# Mutating a helical minibinder against a Granulicella cupin protein

The target, a cupin domain-containing protein from Granulicella: MTADEVKKLLSLQPHPREGGWYVRTWKAPEWVAVDERYDGPRRTSTAIYYLLEPATFSEMHTLQSDEIFHHYLGDAVEMLQLFANGSTQVTVIGKDIAAGQKLQHVVQRGVWQGSRLLKPAGWALLGCTVSPGFEFVDYQDASAEELIAKWPGEAERVRALTNR

The starting binder, 68 residues long: DEFELMKKFFREAMKEAYRFAKLYKGYTTEEAAEEFKEFLYKNVKNAKKFPNEAGDVLDAFVYLHKQQ

Modelled complex:
Amino acid sequence: MTADEVKKLLSLQPHPREGGWYVRTWKAPEWVAVDERYDGPRRTSTAIYYLLEPATFSEMHTLQSDEIFHHYLGDAVEMLQLFANGSTQVTVIGKDIAAGQKLQHVVQRGVWQGSRLLKPAGWALLGCTVSPGFEFVDYQDASAEELIAKWPGEAERVRALTNR
Amino acid sequence: DEFELMKKFFREAMKEAYRFAKLYKGYTTEEAAEEFKEFLYKNVKNAKKFPNEAGDVLDAFVYLHKQQ
Repeated sequence: MTADEVKKLLSLQPHPREGGWYVRTWKAPEWVAVDERYDGPRRTSTAIYYLLEPATFSEMHTLQSDEIFHHYLGDAVEMLQLFANGSTQVTVIGKDIAAGQKLQHVVQRGVWQGSRLLKPAGWALLGCTVSPGFEFVDYQDASAEELIAKWPGEAERVRALTNR
Repeated sequence: DEFELMKKFFREAMKEAYRFAKLYKGYTTEEAAEEFKEFLYKNVKNAKKFPNEAGDVLDAFVYLHKQQ
């Protein structure tokens, strides 16, 4: 099965900012009142399919809500996280649990995250669930320069995972 | 850019949703939602350009009106 076949079968669309391909598969019918971090109410949860290929990456970004990544199909994904206290983390999301890869991984709200295929070949299909539910207004990106100023030890990865 | 325009639309539309939910408190939710939908597409810039986001704001309006 090729990445192009997956895009057709799941009706994936290009992501408007992050990179890669996605489709929203769940919008909870119930809403929750939220705090001042949000500019309005949010659904209790949302979920997407998210596809990465060698030529694409999930650019470095942060969300207002917690996000859970699920590895569904294909190859391993490498994720960089940058934390407010100055620390950083690299996580491999994939199916090889004997090698320590994560089938499921939580990114807490406000944590900077960016992802690409672990190897420059193949493709990966992830699920991403967000609670409270995701709206694009909750999405914030940054330039490589802005992030490197705060996390200089990750300059190479940050440059690889930014569009500006 | 288009992504920033989309975010600006959502923020503006949501502010109007809060205002209309309060203004139309005496209406049924169905009636208020139709009035808000007409207002949104007529008066809020880029509503037709971002139909998915407009739909999400309309769904949020139903919730907001029911809280009145």

The site is formed largely by target loops. It combines nonpolar surfaces (P16, W31, P41, F136, V137) with basic residues (R17, R24, K27, R42, R43) and acidic ones (D39, E135, D141). The binder meets it mainly through helices 1 and 3.

All structures and binding changes here are a computational model's predictions, not experimental observations. Each round mutates the parent, meaning the best binder up to that point.

## Round 1: F9K + R11V

Problem: In helix 1, a phenylalanine becomes lysine and an arginine becomes valine. How does binding respond?

Solution: The pair is predicted to strengthen binding, and the mutant becomes the parent. Binder R11 only grazes target D39 and V137, whereas the compact valine settles against them, a natural match for nonpolar V137. Position 9 has no lasting contact before or after, and binder F10 loses its hold on target E135 and V137. Neither mutation can be credited alone.

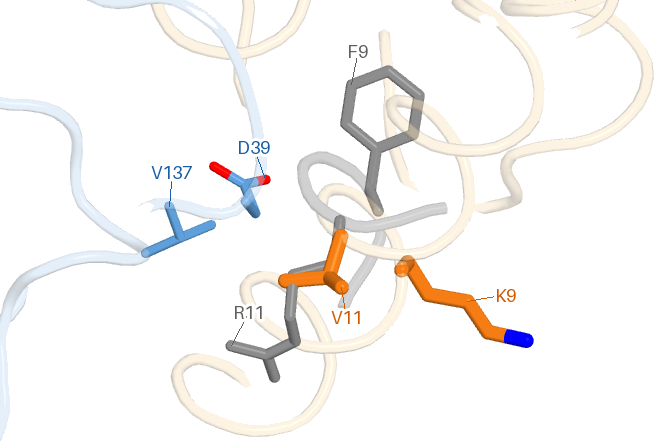
R11V, made with F9K, beside target D39 and V137, with the old side chain gray, the new one orange and target residues blue. These views use one predicted model apiece and draw its polar contacts as dashes; the description keeps to bonds found in a majority of the models.

## Round 2: M14R + E53H

Problem: What follows when helix 1 gains an arginine and helix 3 trades a glutamate for histidine?

Solution: The change is computed to be strongly unfavorable. Binder M14 rests against target D39 and G40. Arginine forms salt bridges with target D39 and E135, but gives up G40 and approaches the positive R42. Binder H53 keeps the glutamate's contact with target F136 without its negative charge. Repulsion, the lost acid or both may outweigh the new bridges.

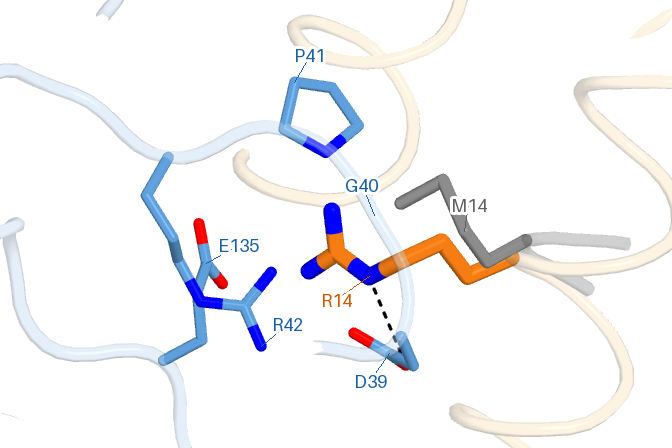
M14R among target D39, G40, P41, R42 and E135.

## Round 3: V11R + E34K

Problem: Arginine returns to position 11 while a charge is reversed in helix 2. Does this help or hurt?

Solution: By the model, this design is more likely to bind, and it becomes the parent. Binder R11 now lies against target D39 and V137, as valine does, and adds a hydrogen bond to the V137 backbone. Position 34 makes no persistent contact in either form. This parent differs from the start only by F9K + E34K, so those mutations may act indirectly, through overall charge or the binder's fold.

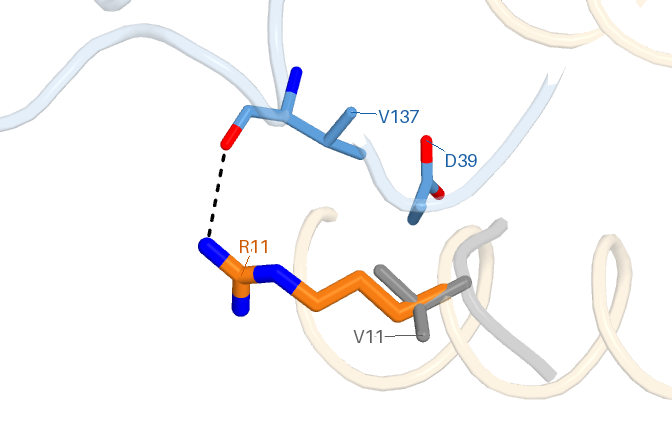
V11R next to target D39 and V137.

## Round 4: R11Y + Y18D

Problem: Helix 1 gains one tyrosine and exchanges another for aspartate. What is the effect?

Solution: These mutations are predicted to weaken binding. Binder Y11 keeps the contact with target D39 but loses V137, including the hydrogen bond. The short D18 no longer reaches target G40, where the absence of a side chain lets a ring approach the backbone. Binder K15 gains a hydrogen bond to the backbone of target D39, apparently too little to compensate.

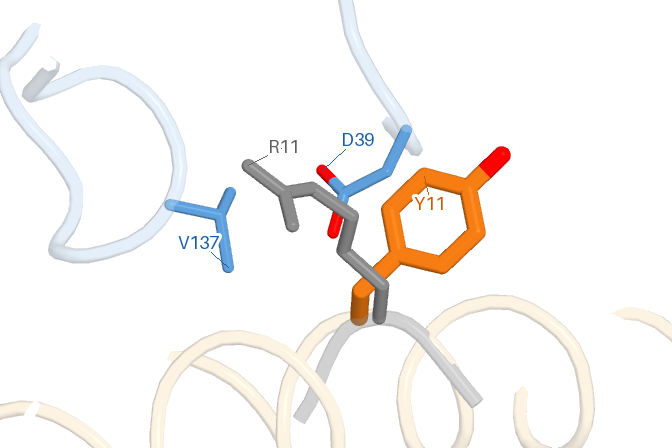
R11Y with target D39 and V137.

## Round 5: E53K + A60K

Problem: How does the binder fare with two new lysines in helix 3?

Solution: It is less likely to bind, by the model. Binder K60 retains alanine's contacts with target W31 and P41 and adds salt bridges to D39 and E135, though it nears the positive R42. Binder K53 still meets target F136, with the position's charge reversed. The contacts alone do not show which lysine is responsible.

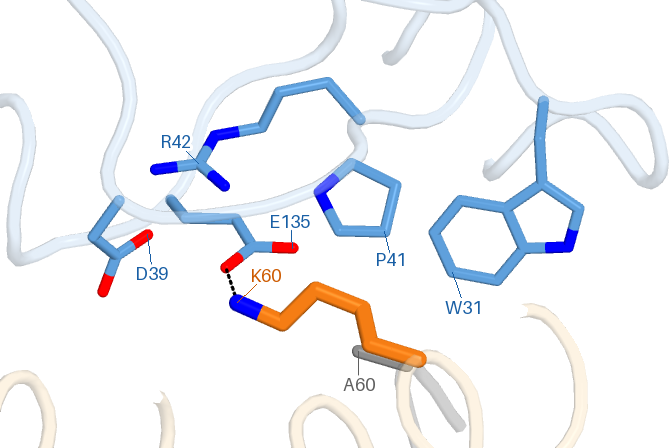
A60K among target W31, D39, P41, R42 and E135.

## Round 6: A60H

Problem: What happens when histidine replaces the alanine at position 60?

Solution: Binding is predicted to weaken sharply. Histidine keeps target W31 and P41, reaches G40, and hydrogen-bonds to E135 and the P41 backbone. Meanwhile, binder R11 leaves target D39 and binder M14 leaves target G40. The rigid ring may fit awkwardly, or its hydrogen bonds may not repay the cost of shedding water.

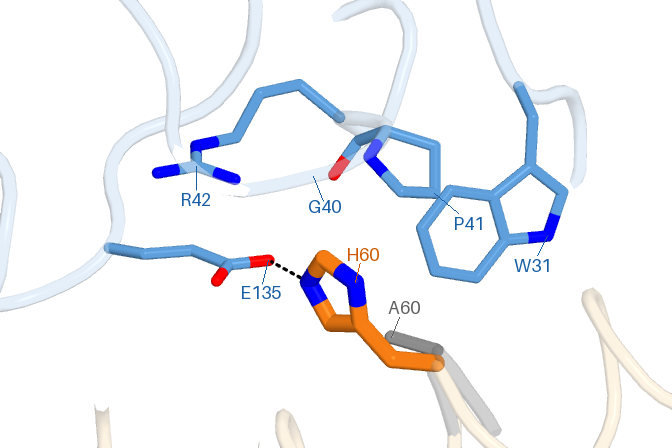
A60H surrounded by target W31, G40, P41, R42 and E135.

## Round 7: N52E

Problem: An asparagine in helix 3 becomes glutamate. Which way does the prediction move?

Solution: The mutation is computed to be unfavorable. Binder N52 only brushes target Y22 and R24, while glutamate forms a salt bridge with R24. However, binder R11 loses its contact with target D39 and its hydrogen bond to V137. The new bridge may come at the price of a poorer fit elsewhere.

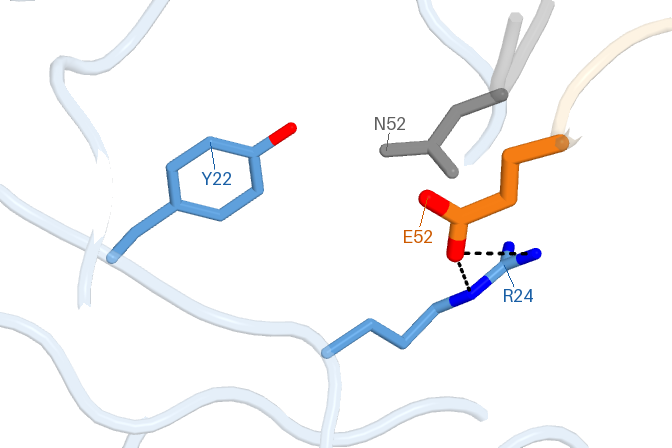
N52E near target Y22 and R24.

## Round 8: A60V

Problem: How does valine compare with alanine at position 60?

Solution: The model makes this binder far less likely to bind. Valine touches the same target residues, W31 and P41, but binder M14 and Y18 lose target G40, and binder L64 loses target P41. Valine branches close to the backbone and is less suited to helices than alanine, so it may disturb how its neighbors sit against this loop.

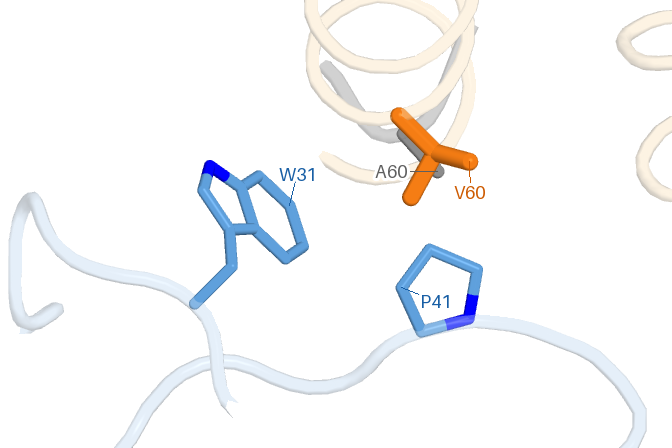
A60V beside target W31 and P41.

## Round 9: R11I

Problem: What does isoleucine do in place of the arginine at position 11?

Solution: The exchange is computed to be about neutral, and the parent keeps R11. Isoleucine stays against target V137 but gives up the backbone hydrogen bond and the D39 contact. Binder E4 gains a salt bridge with target R17. Arginine's hydrogen bond therefore seems replaceable, at least while contact with V137 remains.

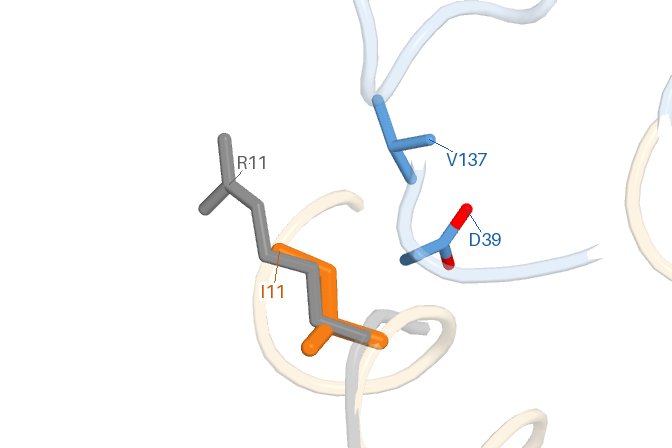
R11I alongside target D39 and V137.

## Round 10: R11K + L64K

Problem: Lysines replace an arginine in helix 1 and a leucine in helix 3. What results?

Solution: The pair is predicted to weaken binding greatly. In the parent, binder R11 meets target D39 and V137, and binder L64 lies against target P41. The mutant cannot be placed reliably on the target, so its contacts are unknown. Putting a charge where leucine covers proline is a plausible cost, but R11K may also contribute.

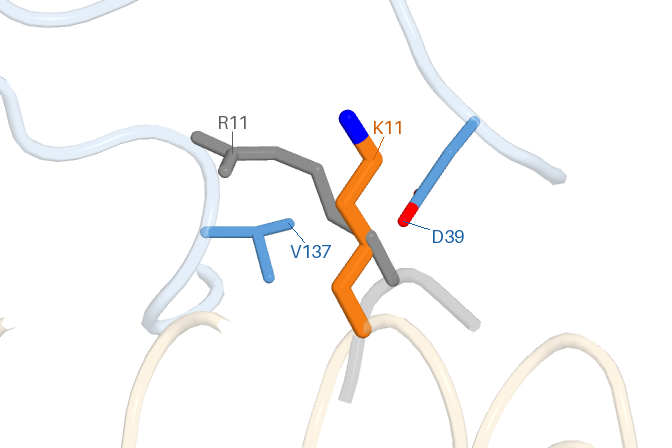
R11K with target D39 and V137.

## Round 11: N52V

Problem: How does the design respond to a nonpolar valine at position 52?

Solution: This is computed to be highly unfavorable. Asparagine skims target Y22 and R24, and valine skims only R24. So small a contact change does not explain the result. Since glutamate also fares worse here, asparagine may support the local shape of helix 3.

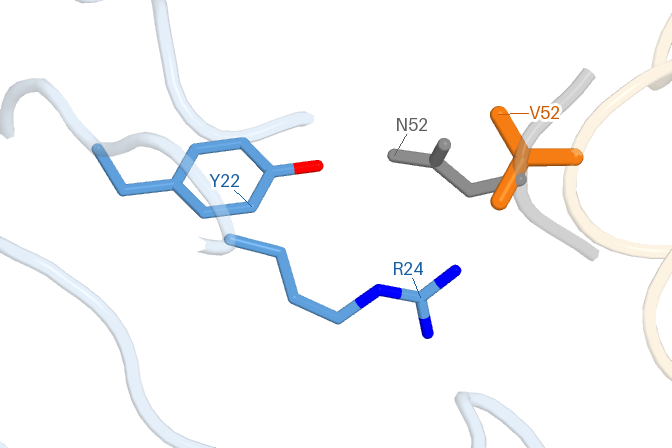
N52V near target Y22 and R24.

## Round 12: D1N + A60G

Problem: The first residue loses its acid and position 60 loses its methyl group. Is binding affected?

Solution: The design is less likely to bind, by the model. Binder N1 loses aspartate's salt bridge with target R17 and only grazes target R164. Glycine keeps little of alanine's contact with target W31 and P41, and may loosen the helix. Binder D56 also loses its bridge to target K27. Either mutation could account for the decline.

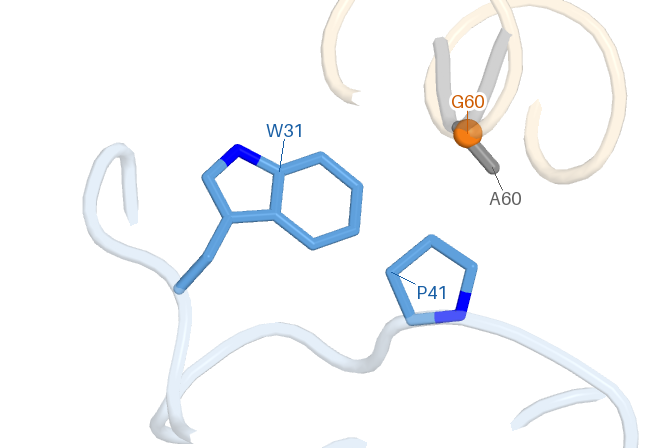
A60G beside target W31 and P41.

## Round 13: A60K

Problem: What does lysine at position 60 do on its own?

Solution: It is predicted to strengthen binding, and this design becomes the parent. Lysine preserves alanine's contacts with target W31 and P41 and forms a salt bridge with E135, despite the nearby R42. Unlike valine or histidine, it has a slender, flexible chain, which probably lets it pass the nonpolar rings and deliver a charge to the acid.

The round 5 design differs from this one only by E53K, which identifies that mutation as the liability there. Contact with target F136 survives it, suggesting that the charge at position 53 matters.

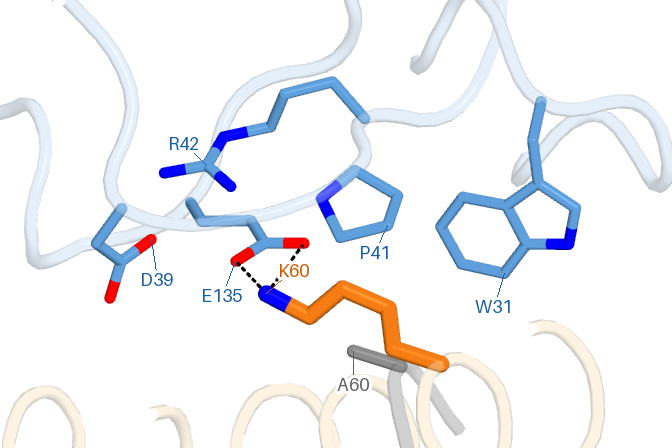
A60K among target W31, D39, P41, R42 and E135.

## Round 14: K7F + M14V

Problem: Helix 1 takes phenylalanine for lysine and valine for methionine. How does it fare?

Solution: The combination is computed to be very unfavorable. Binder K7 lies along target F136 and V137 and hydrogen-bonds to the Y139 backbone. The phenylalanine ring cannot make that bond and meets target R17 and F136 instead. The shorter V14 scarcely reaches methionine's partner, target D39. Binder D1 and F3 also lose target R17, suggesting a wider disturbance of this end of the helix.

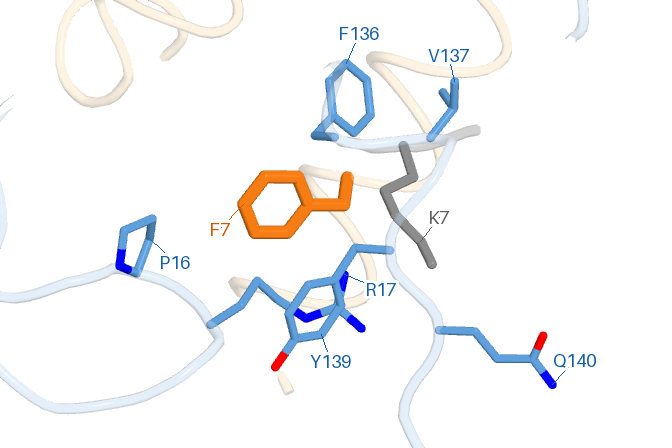
K7F near target P16, R17, F136, V137, Y139 and Q140.

## Round 15: Y18I + K60Y

Problem: What comes of isoleucine at position 18 together with tyrosine at position 60?

Solution: By the model, the mutant is much less likely to bind. Binder I18 loses tyrosine's contact with target G40. Binder Y60 still covers target W31 and P41 but lacks the charge for a salt bridge with E135. The result fits the poor showing of a ring in round 6, although Y18I may share the blame.

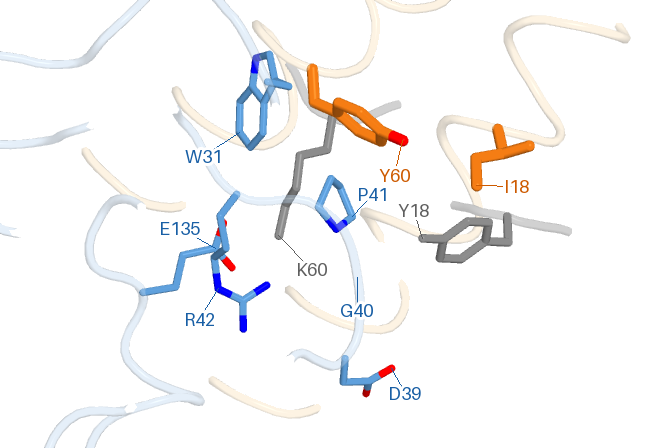
K60Y and Y18I with target W31, D39, G40, P41, R42 and E135.

## Round 16: F3W + Y63I

Problem: An aromatic side chain grows in helix 1 while another becomes isoleucine in helix 3. What is the net effect?

Solution: Binding is predicted to weaken substantially. Binder W3 reaches the same target residues as phenylalanine: P16, R17, F136 and Y139. Binder Y63 spans target W31 and P41, whereas isoleucine keeps only W31. Binder E4 also loses its salt bridge with target R17. Crowding at position 3 and reduced coverage at position 63 are both plausible causes.

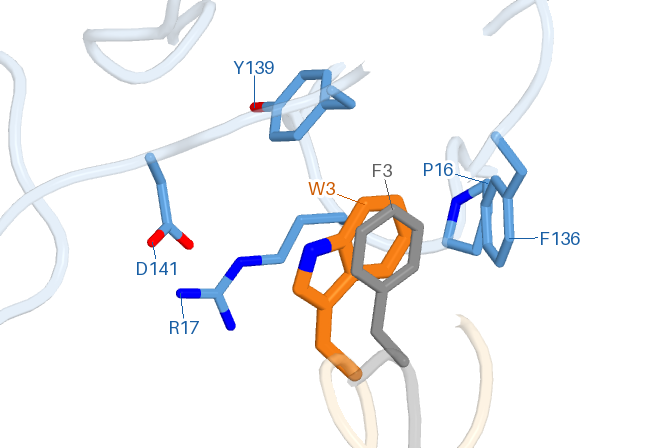
F3W among target P16, R17, F136, Y139 and D141.

## The resulting design: F9K + E34K + A60K

The best design overall comes from round 13: DEFELMKKKFREAMKEAYRFAKLYKGYTTEEAAKEFKEFLYKNVKNAKKFPNEAGDVLDKFVYLHKQQ

By the model, it is far more likely to bind than the starting binder, and its interface is predicted with confidence.

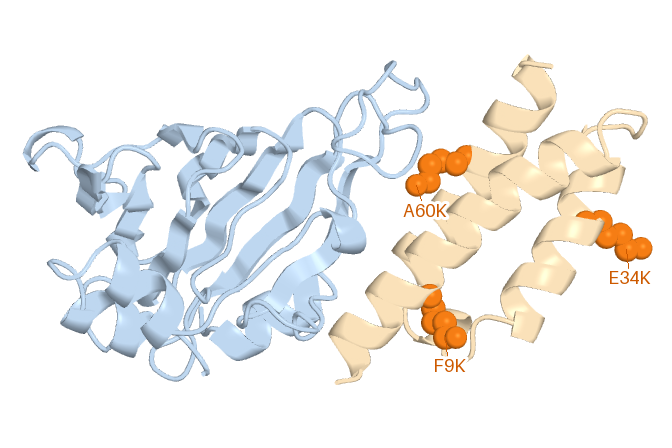
The whole final complex, with the target pale blue, the binder pale orange and side chains that differ from the start as orange spheres.

## What this target wants from a binder

At the start of the binder, the predictions favor keeping acidic D1 and E4 beside target R17, aromatic F3 against target P16, F136 and Y139, and K7 as a hydrogen-bond donor to the target Y139 backbone. Position 11 accepts arginine or isoleucine against target V137, while binder M14 and Y18 have the reach to meet target D39 and G40. Apart from position 11, these preferences rest on contacts or paired mutations. Lysines at binder positions 9 and 34 appear to help indirectly, taken together.

In helix 3, the clearest predicted preference is a long, flexible, positive side chain at position 60, crossing target W31 and P41 to reach E135. Histidine and valine are strongly disfavored there, and designs carrying glycine or tyrosine also fare worse. Binder Y63 and L64 supply nonpolar cover for the same patch, and acidic D56 and D59 face target R24, K27 and R43.

The predictions also favor keeping binder N52 and E53, avoiding glutamate or valine at 52 and lysine at 53. On this surface of mixed charge, an added salt bridge is not enough to predict stronger binding: the side chain that makes it apparently must also fit its surroundings.